# Substitutions in an antibody Fv against RusA

Target, RusA: MAETITVTVPKALWMSENDRLHWQTKRRKTAALRALGAAEARRQHVPKLQAPVHVMARIKYPTATRADPNNANSTTKPLVDGFTDAGVWDDDDGTRVLGPDHRRAPGKAPKGCHVIEFIITSQAVPF

Starting Fv, numbered sequentially along each chain: VH: QVQLQESGPGLVKPSQTLSLTCSFSGFSADDLVNWLGWIRQPSGKGLEWLAYIASDDSASYNPSLKSRLTISKDTSKNQVSLKITSVTAADTAVYFCARIYSLTFDYWGQGTLVTVSS VL: DIQMTQSTSSLSASVGDRVTITCRASQRIDNQLAWYQQKPGKAVKLLIYYANRLESGVPSRFSGSGSGTDYTLTISSLQQEDFATYFCQQYDDIPTTFGQGTKLEIK

This is the structural model for those sequences.
Amino acid sequence: MAETITVTVPKALWMSENDRLHWQTKRRKTAALRALGAAEARRQHVPKLQAPVHVMARIKYPTATRADPNNANSTTKPLVDGFTDAGVWDDDDGTRVLGPDHRRAPGKAPKGCHVIEFIITSQAVPF
Amino acid sequence: QVQLQESGPGLVKPSQTLSLTCSFSGFSADDLVNWLGWIRQPSGKGLEWLAYIASDDSASYNPSLKSRLTISKDTSKNQVSLKITSVTAADTAVYFCARIYSLTFDYWGQGTLVTVSS
Amino acid sequence: DIQMTQSTSSLSASVGDRVTITCRASQRIDNQLAWYQQKPGKAVKLLIYYANRLESGVPSRFSGSGSGTDYTLTISSLQQEDFATYFCQQYDDIPTTFGQGTKLEIK
Repeated sequence: MAETITVTVPKALWMSENDRLHWQTKRRKTAALRALGAAEARRQHVPKLQAPVHVMARIKYPTATRADPNNANSTTKPLVDGFTDAGVWDDDDGTRVLGPDHRRAPGKAPKGCHVIEFIITSQAVPF
Repeated sequence: QVQLQESGPGLVKPSQTLSLTCSFSGFSADDLVNWLGWIRQPSGKGLEWLAYIASDDSASYNPSLKSRLTISKDTSKNQVSLKITSVTAADTAVYFCARIYSLTFDYWGQGTLVTVSS
Repeated sequence: DIQMTQSTSSLSASVGDRVTITCRASQRIDNQLAWYQQKPGKAVKLLIYYANRLESGVPSRFSGSGSGTDYTLTISSLQQEDFATYFCQQYDDIPTTFGQGTKLEIK
């Protein structure tokens, strides 16, 4: 059983693990990404899923330059926290969210953004 | 809540510069997730995207109109503007301002007609 | 550029009919497709995004479907206020482009 949430992330919010940002800038972008994740989960009417869940992030990049998709965790983690805020799963002591794992999607995103497809699977998650 | 309204000259002579302004409310020009753009519709024809401007002032333009377009934003006035240089009769259209969220145009102005005529 | 084709320029239908409007892209667009409603004297309205997601405040009789290059907008039971022009938008690549529109008229 899998659900999909698609998020378009403006360049102004994009963060890589390799970035060297001022702590105030990182805090502001993290908060905005979390709010964006919650808004998109609500707007797309994503149903509540039973934990434990696994999250895969498929990322369409705006350029052909090489980027390790795992460096997108600084962006994808706050987005997934936003899904928690929107009630996609329970975030109390019984909830288990695995990932996000990251893959690069083929093709290019439109200039000025990344397009992320989050694929969320709610069964057969090993611990 | 979210509102956009275009303002334009109505009539412009060939070879002049067409200037359009969009006043908006219900969101900030500095909003990191919302962009602003311009679309036009010639009479009896389809829609043509012209430009958009992101929250960081980076702009994208329709290549078919190349260097004739300039989009800009005035944060203090909550306005976005479009200039089209060297206009011809082919630039006669209704011009729309729209908010962009997730690359879709989720709120549009009513549009303003601009006629290019001698 | 990605060309969007709406092969039908106008449709005639009656209140209560089920109506399907189609849109074809010149290449695959990964469901980066939106549907809009345009009525004279009114602001254009976003109906559908991501090919099949209903925008907030849009009646549930509207639905979107399709994948790859072929997409459809369906109105399950046509209402009087649904007579309008409908167009699709691809936002998979720059320039973002629109179909030419399908006018839905009273029969």

The structures and binding effects described here are computed predictions, not measurements.

## 1. Heavy S60D

Heavy S60, in CDR-H2, grazes target K111. What does an aspartate do beside this lysine?

Result: The substitution is predicted to be deleterious, so the starting design remains the incumbent, the best so far. The candidate has no reliably modelled pose, which leaves the cause unclear.

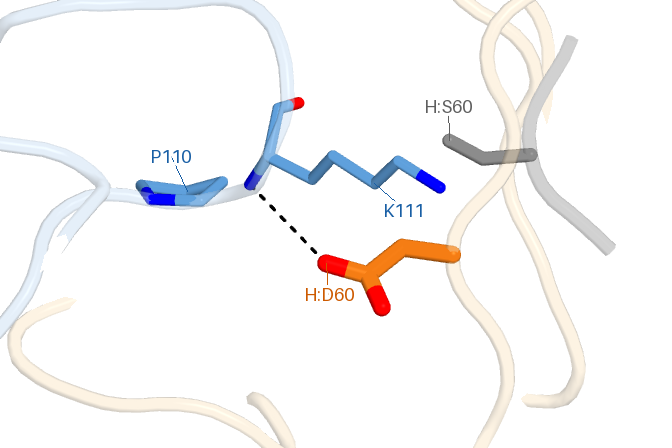
Heavy S60D near target P110 and K111, with the old side chain gray, the new one orange and target residues blue. Each close-up shows one of several predicted models, with close polar atoms joined by dashes; a bond that most other predictions lack is treated as absent in the text.

## 2. Heavy D56V

Heavy D56, in CDR-H2, lies just within reach of target K11. How does valine compare?

Result: It scores below the incumbent and is dropped. Its placement is uncertain, but removing a negative charge may cost some attraction to the lysine.

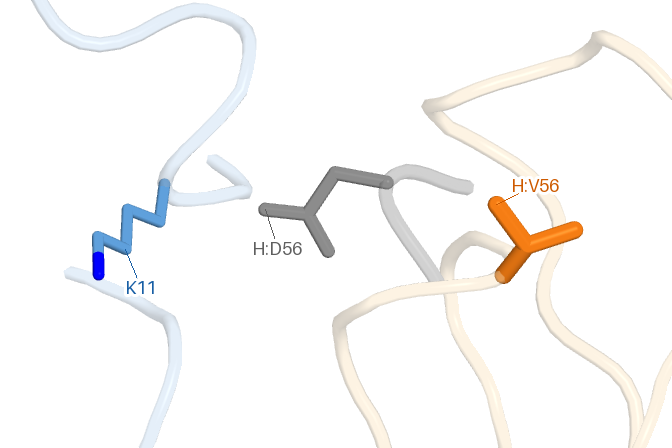
Heavy D56V laid onto the earlier design's pose, with target K11.

## 3. Heavy S58D

Heavy S58, also in CDR-H2, has no consistent target contact. What happens with aspartate here?

Result: The substitution is expected to enhance affinity greatly, and the candidate becomes the incumbent. Heavy D58 forms salt bridges with target K11 and K111. Since aspartate is disfavored at heavy 60, the gain probably depends on where the charge sits.

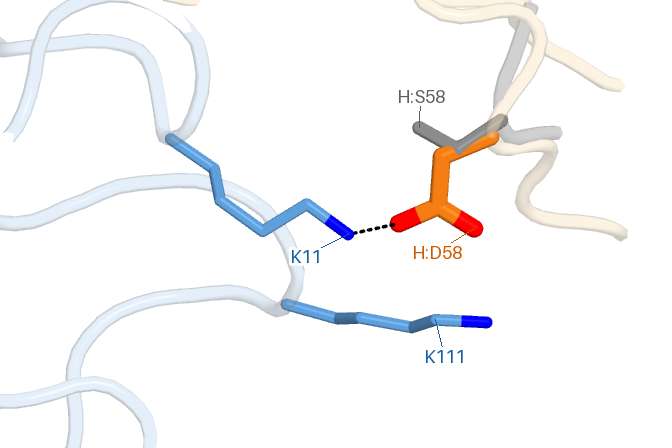
Heavy S58D with target K11 and K111.

## 4. Heavy N34D

Heavy N34, in CDR-H1, makes no lasting contact with the target. Does exchanging its amide for a carboxylate matter?

Result: The predicted effect is strongly negative, and asparagine stays. No dependable pose emerges, and the contacts do not explain the loss.

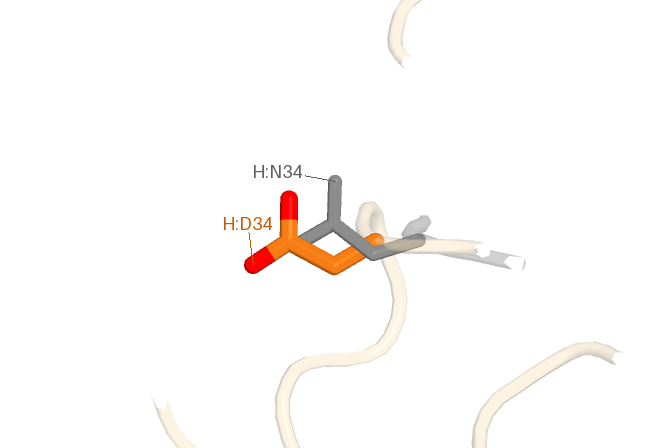
Heavy N34D, with no target residue close enough to draw.

## 5. Heavy Y101N

Heavy Y101, in CDR-H3, rests against target L36, E40 and R43 and hydrogen-bonds to E40. How does asparagine fare on this helical surface?

Result: It scores far below the incumbent. Heavy N101 hydrogen-bonds to target R43, but the tyrosine's contacts are gone. Target T8 also loses its hydrogen bond with heavy S102 and gains one with light Y50. A small amide probably cannot replace the ring's broad packing.

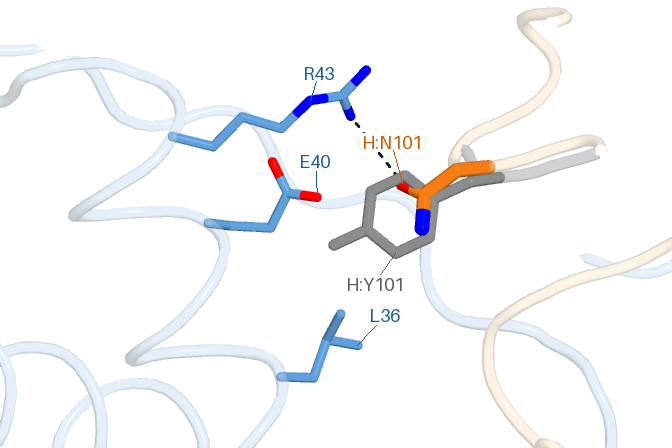
Heavy Y101N with target L36, E40 and R43.

## 6. Heavy A59Y

Heavy A59, in CDR-H2, hydrogen-bonds through its backbone to target K111. What follows from enlarging it to tyrosine?

Result: The calculation disfavors the candidate. Heavy Y59 has no persistent target contact, and the salt bridge from heavy D58 to target K111 disappears. Light I94 leaves target P110, while light R53 trades a hydrogen bond to the target T4 backbone for one to Q44. The bulky ring may unsettle the arrangement around the lysine.

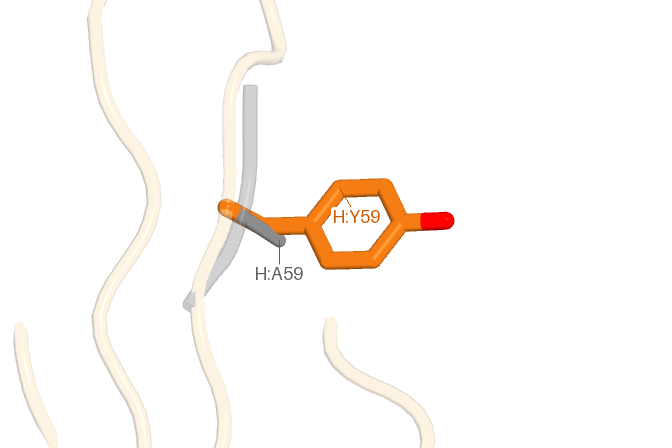
Heavy A59Y, with the old binder laid onto the new pose and no target residue near enough to draw.

## 7. Light D30Q

Light D30, in CDR-L1, forms a salt bridge with target K60. What is the effect of uncharged glutamine?

Result: It is predicted to be neutral, and the incumbent stands. Light Q30 only brushes target K60 and P106. Light D92 also pairs with that lysine, which may make this bridge dispensable.

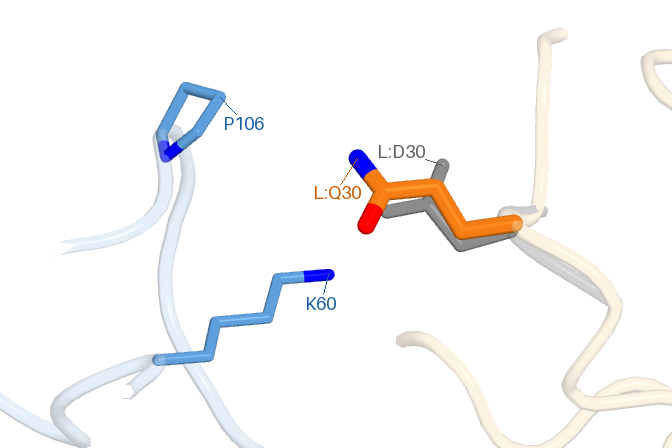
Light D30Q with target K60 and P106.

## 8. Light D93E

Light D93, in CDR-L3, has no regular partner on the target. How does glutamate, one methylene longer, compare?

Result: The substitution is predicted to be beneficial and is carried forward. Light E93 grazes target P110, and heavy Y52 gains a hydrogen bond to the target K111 backbone. With so little direct contact, the benefit may come from a subtle adjustment against this target loop.

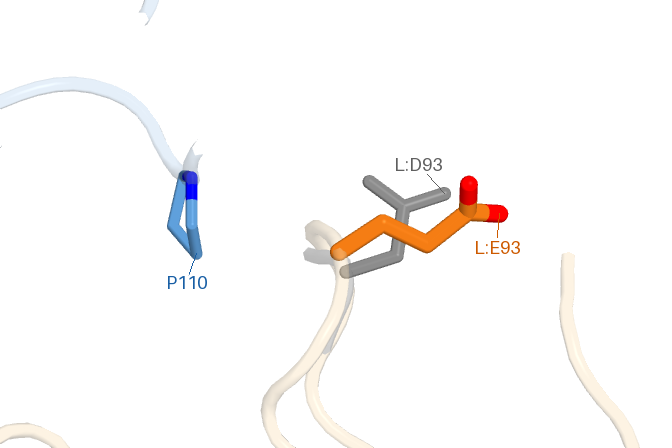
Light D93E with target P110.

## 9. Heavy Y52Q

Heavy Y52, in CDR-H2, now hydrogen-bonds to the target K111 backbone. What happens when glutamine replaces it?

Result: The candidate scores about level with the incumbent, which is retained. Heavy Q52 has no stable target contact, and light I94 loses its packing against target P110. Neither lost contact seems essential, so the hydrogen bond alone is unlikely to explain the gain from light D93E.

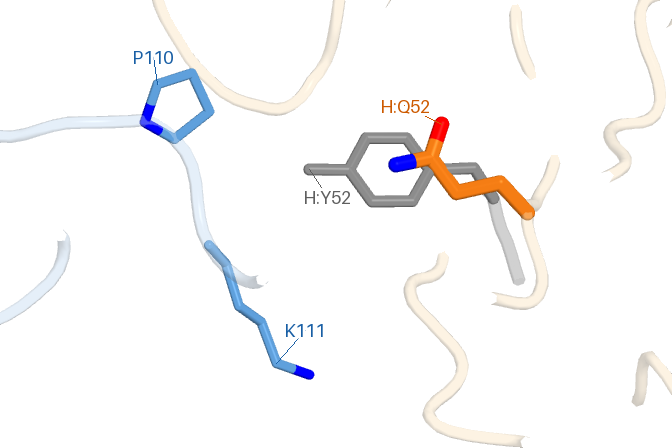
Heavy Y52Q with target P110 and K111.

## 10. Heavy S102Y

Heavy S102, in CDR-H3, hydrogen-bonds to T8 on a target strand. What does tyrosine, another hydroxyl-bearing residue, do here?

Result: It is expected to reduce affinity sharply, and serine stays. The complex cannot be modelled with confidence. Plausibly, the ring is too large for the space beside the strand and carries its hydroxyl out of position.

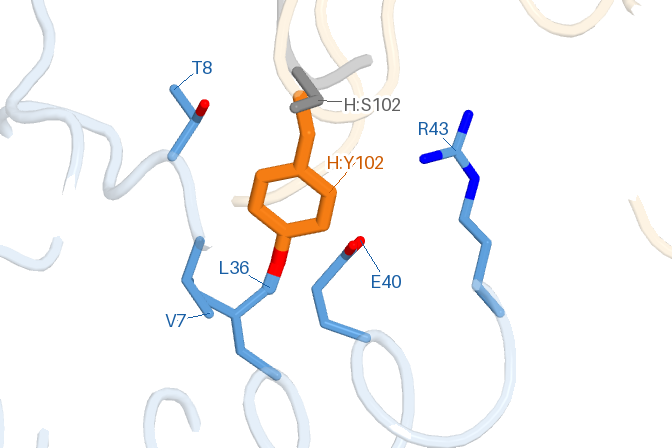
Heavy S102Y with target V7, T8, L36, E40 and R43.

## 11. Heavy L32P

Heavy L32, in CDR-H1, sits against target L13. How does proline fare in its place?

Result: The calculation favors the candidate, making it the new incumbent. Heavy P32 contacts target P10, A12 and L13, and heavy S60 now packs against target K111. The compact ring probably fits this nonpolar patch more closely and may also stiffen the CDR.

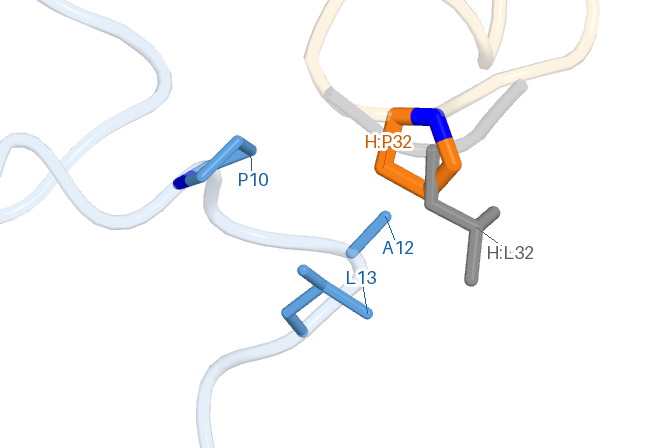
Heavy L32P with target P10, A12 and L13.

## 12. Light I94T

Light I94, in CDR-L3, leans on target P110 and K111. Does the smaller, more polar threonine make a difference?

Result: The predicted effect is negligible, and isoleucine is kept. Light T94 only skims the same residues, suggesting that close packing here contributes little.

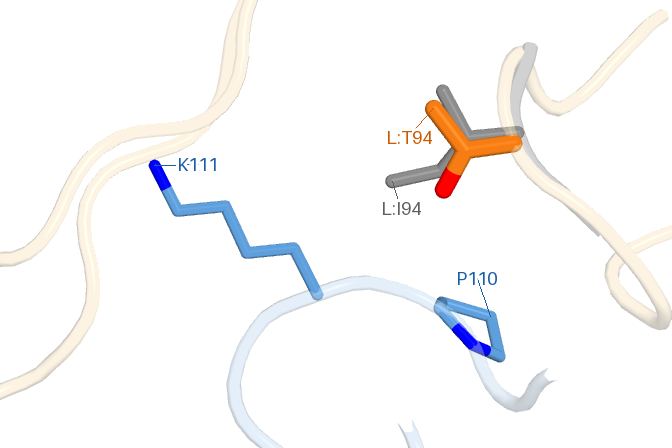
Light I94T with target P110 and K111.

## 13. Heavy P32F

Heavy P32 lies against target P10, A12 and L13. What does phenylalanine do on this patch?

Result: It is predicted to be deleterious, so proline remains. Heavy F32 keeps target A12 and L13 and reaches target A32, but gives up P10. Heavy W35 also loses contact with target C113, and heavy S60 with target K111. As both leucine and phenylalanine score below proline, shape appears to matter more than hydrophobic bulk.

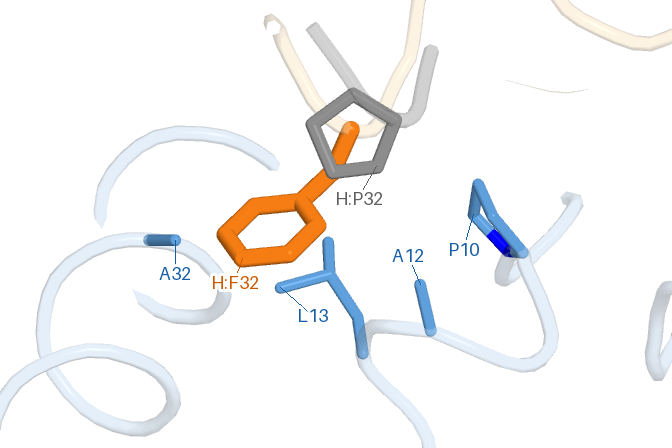
Heavy P32F with target P10, A12, L13 and A32.

## 14. Light R53K

Light R53, in CDR-L2, hydrogen-bonds to the backbone of target T4 and Q44 and packs against Q44. How does lysine compare?

Result: The substitution is predicted to be neutral and is not adopted. Light K53 keeps the packing without the hydrogen bonds, so those bonds probably add little.

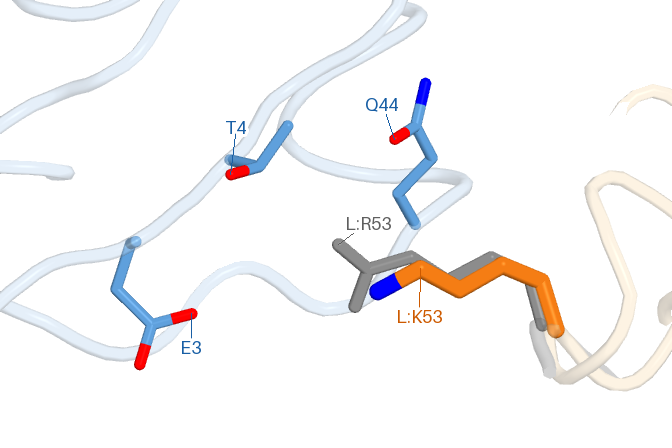
Light R53K with target E3, T4 and Q44.

## 15. Light R53V

Light R53 reaches target T4 and Q44 with a long, charged side chain. What happens with a short, nonpolar valine?

Result: Affinity is expected to stay about the same, and the incumbent holds. Light V53 makes only glancing contact with target R43, Q44 and H45. Light Y49 gains a hydrogen bond to target R43 but stops packing against Q44, and light E55 loses its salt bridge with target R43. These changes may offset one another, or each may be minor.

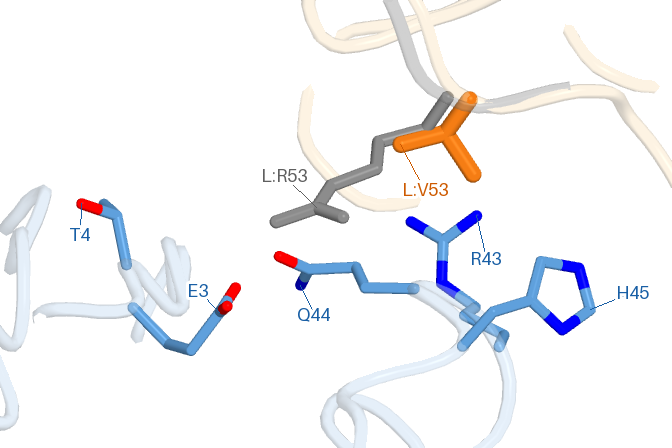
Light R53V with target E3, T4, R43, Q44 and H45.

## 16. Light R53I

The incumbent still has light R53 against target T4 and Q44. What about isoleucine?

Result: It scores on a par with arginine, which is retained. Light I53 packs against target Q44, and heavy Y52 gains packing against target K111. Light Y49 and E55 change contacts as they do with valine. The position seems indifferent to charge and size across these residues.

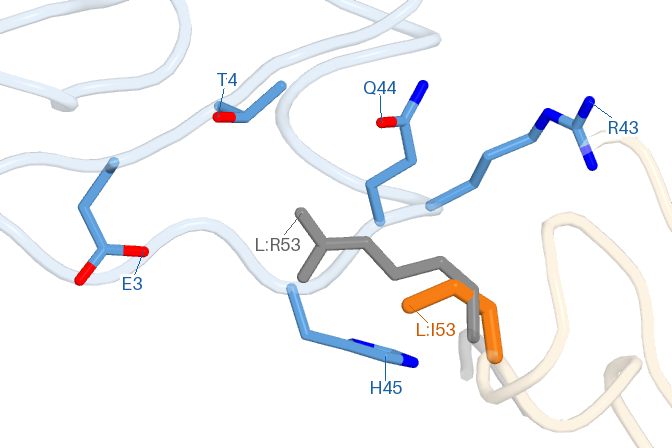
Light R53I with target E3, T4, R43, Q44 and H45.

## The final design and what RusA wants from a binder

The best design is candidate 11, which carries heavy S58D, light D93E and heavy L32P and scores far above the start.

Final Fv: VH: QVQLQESGPGLVKPSQTLSLTCSFSGFSADDPVNWLGWIRQPSGKGLEWLAYIASDDDASYNPSLKSRLTISKDTSKNQVSLKITSVTAADTAVYFCARIYSLTFDYWGQGTLVTVSS VL: DIQMTQSTSSLSASVGDRVTITCRASQRIDNQLAWYQQKPGKAVKLLIYYANRLESGVPSRFSGSGSGTDYTLTISSLQQEDFATYFCQQYDEIPTTFGQGTKLEIK

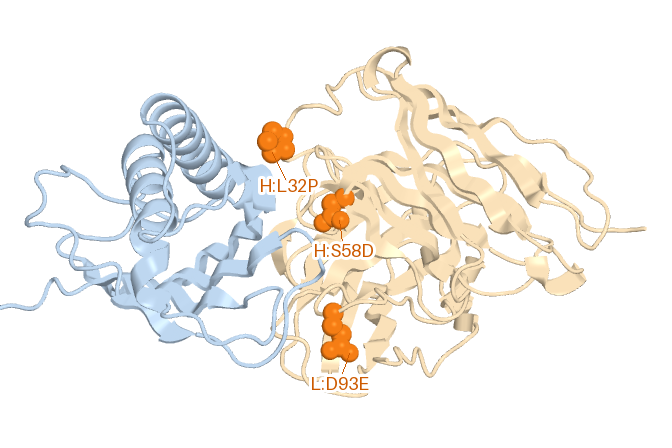
The final complex, with the target pale blue, the binder pale orange and the side chains that differ from the start as orange spheres.

The predictions favor an aspartate at heavy 58, paired with target K111, and a small neighbor at heavy 59 whose backbone meets the same lysine. They prefer compact proline at heavy 32, against target P10, A12 and L13, and glutamate over aspartate at light 93. In CDR-H3 they favor tyrosine at heavy 101, across target E40 and R43, and a small serine at heavy 102.

Heavy W35 and L103 supply nonpolar packing around target C113, light Y49 and Y50 lie against target Q44, and light D92 pairs with target K60, though no candidate tests these positions. Heavy 52 and light 30, 53 and 94 tolerate the substitutions tried.

The calculation disfavors aromatic bulk at heavy 32, 59 and 102, asparagine at heavy 101, valine in place of heavy D56, and aspartate at heavy 34 or 60. A nearby target lysine is not enough to make an added acid favorable; it appears to need a position from which it can form a salt bridge.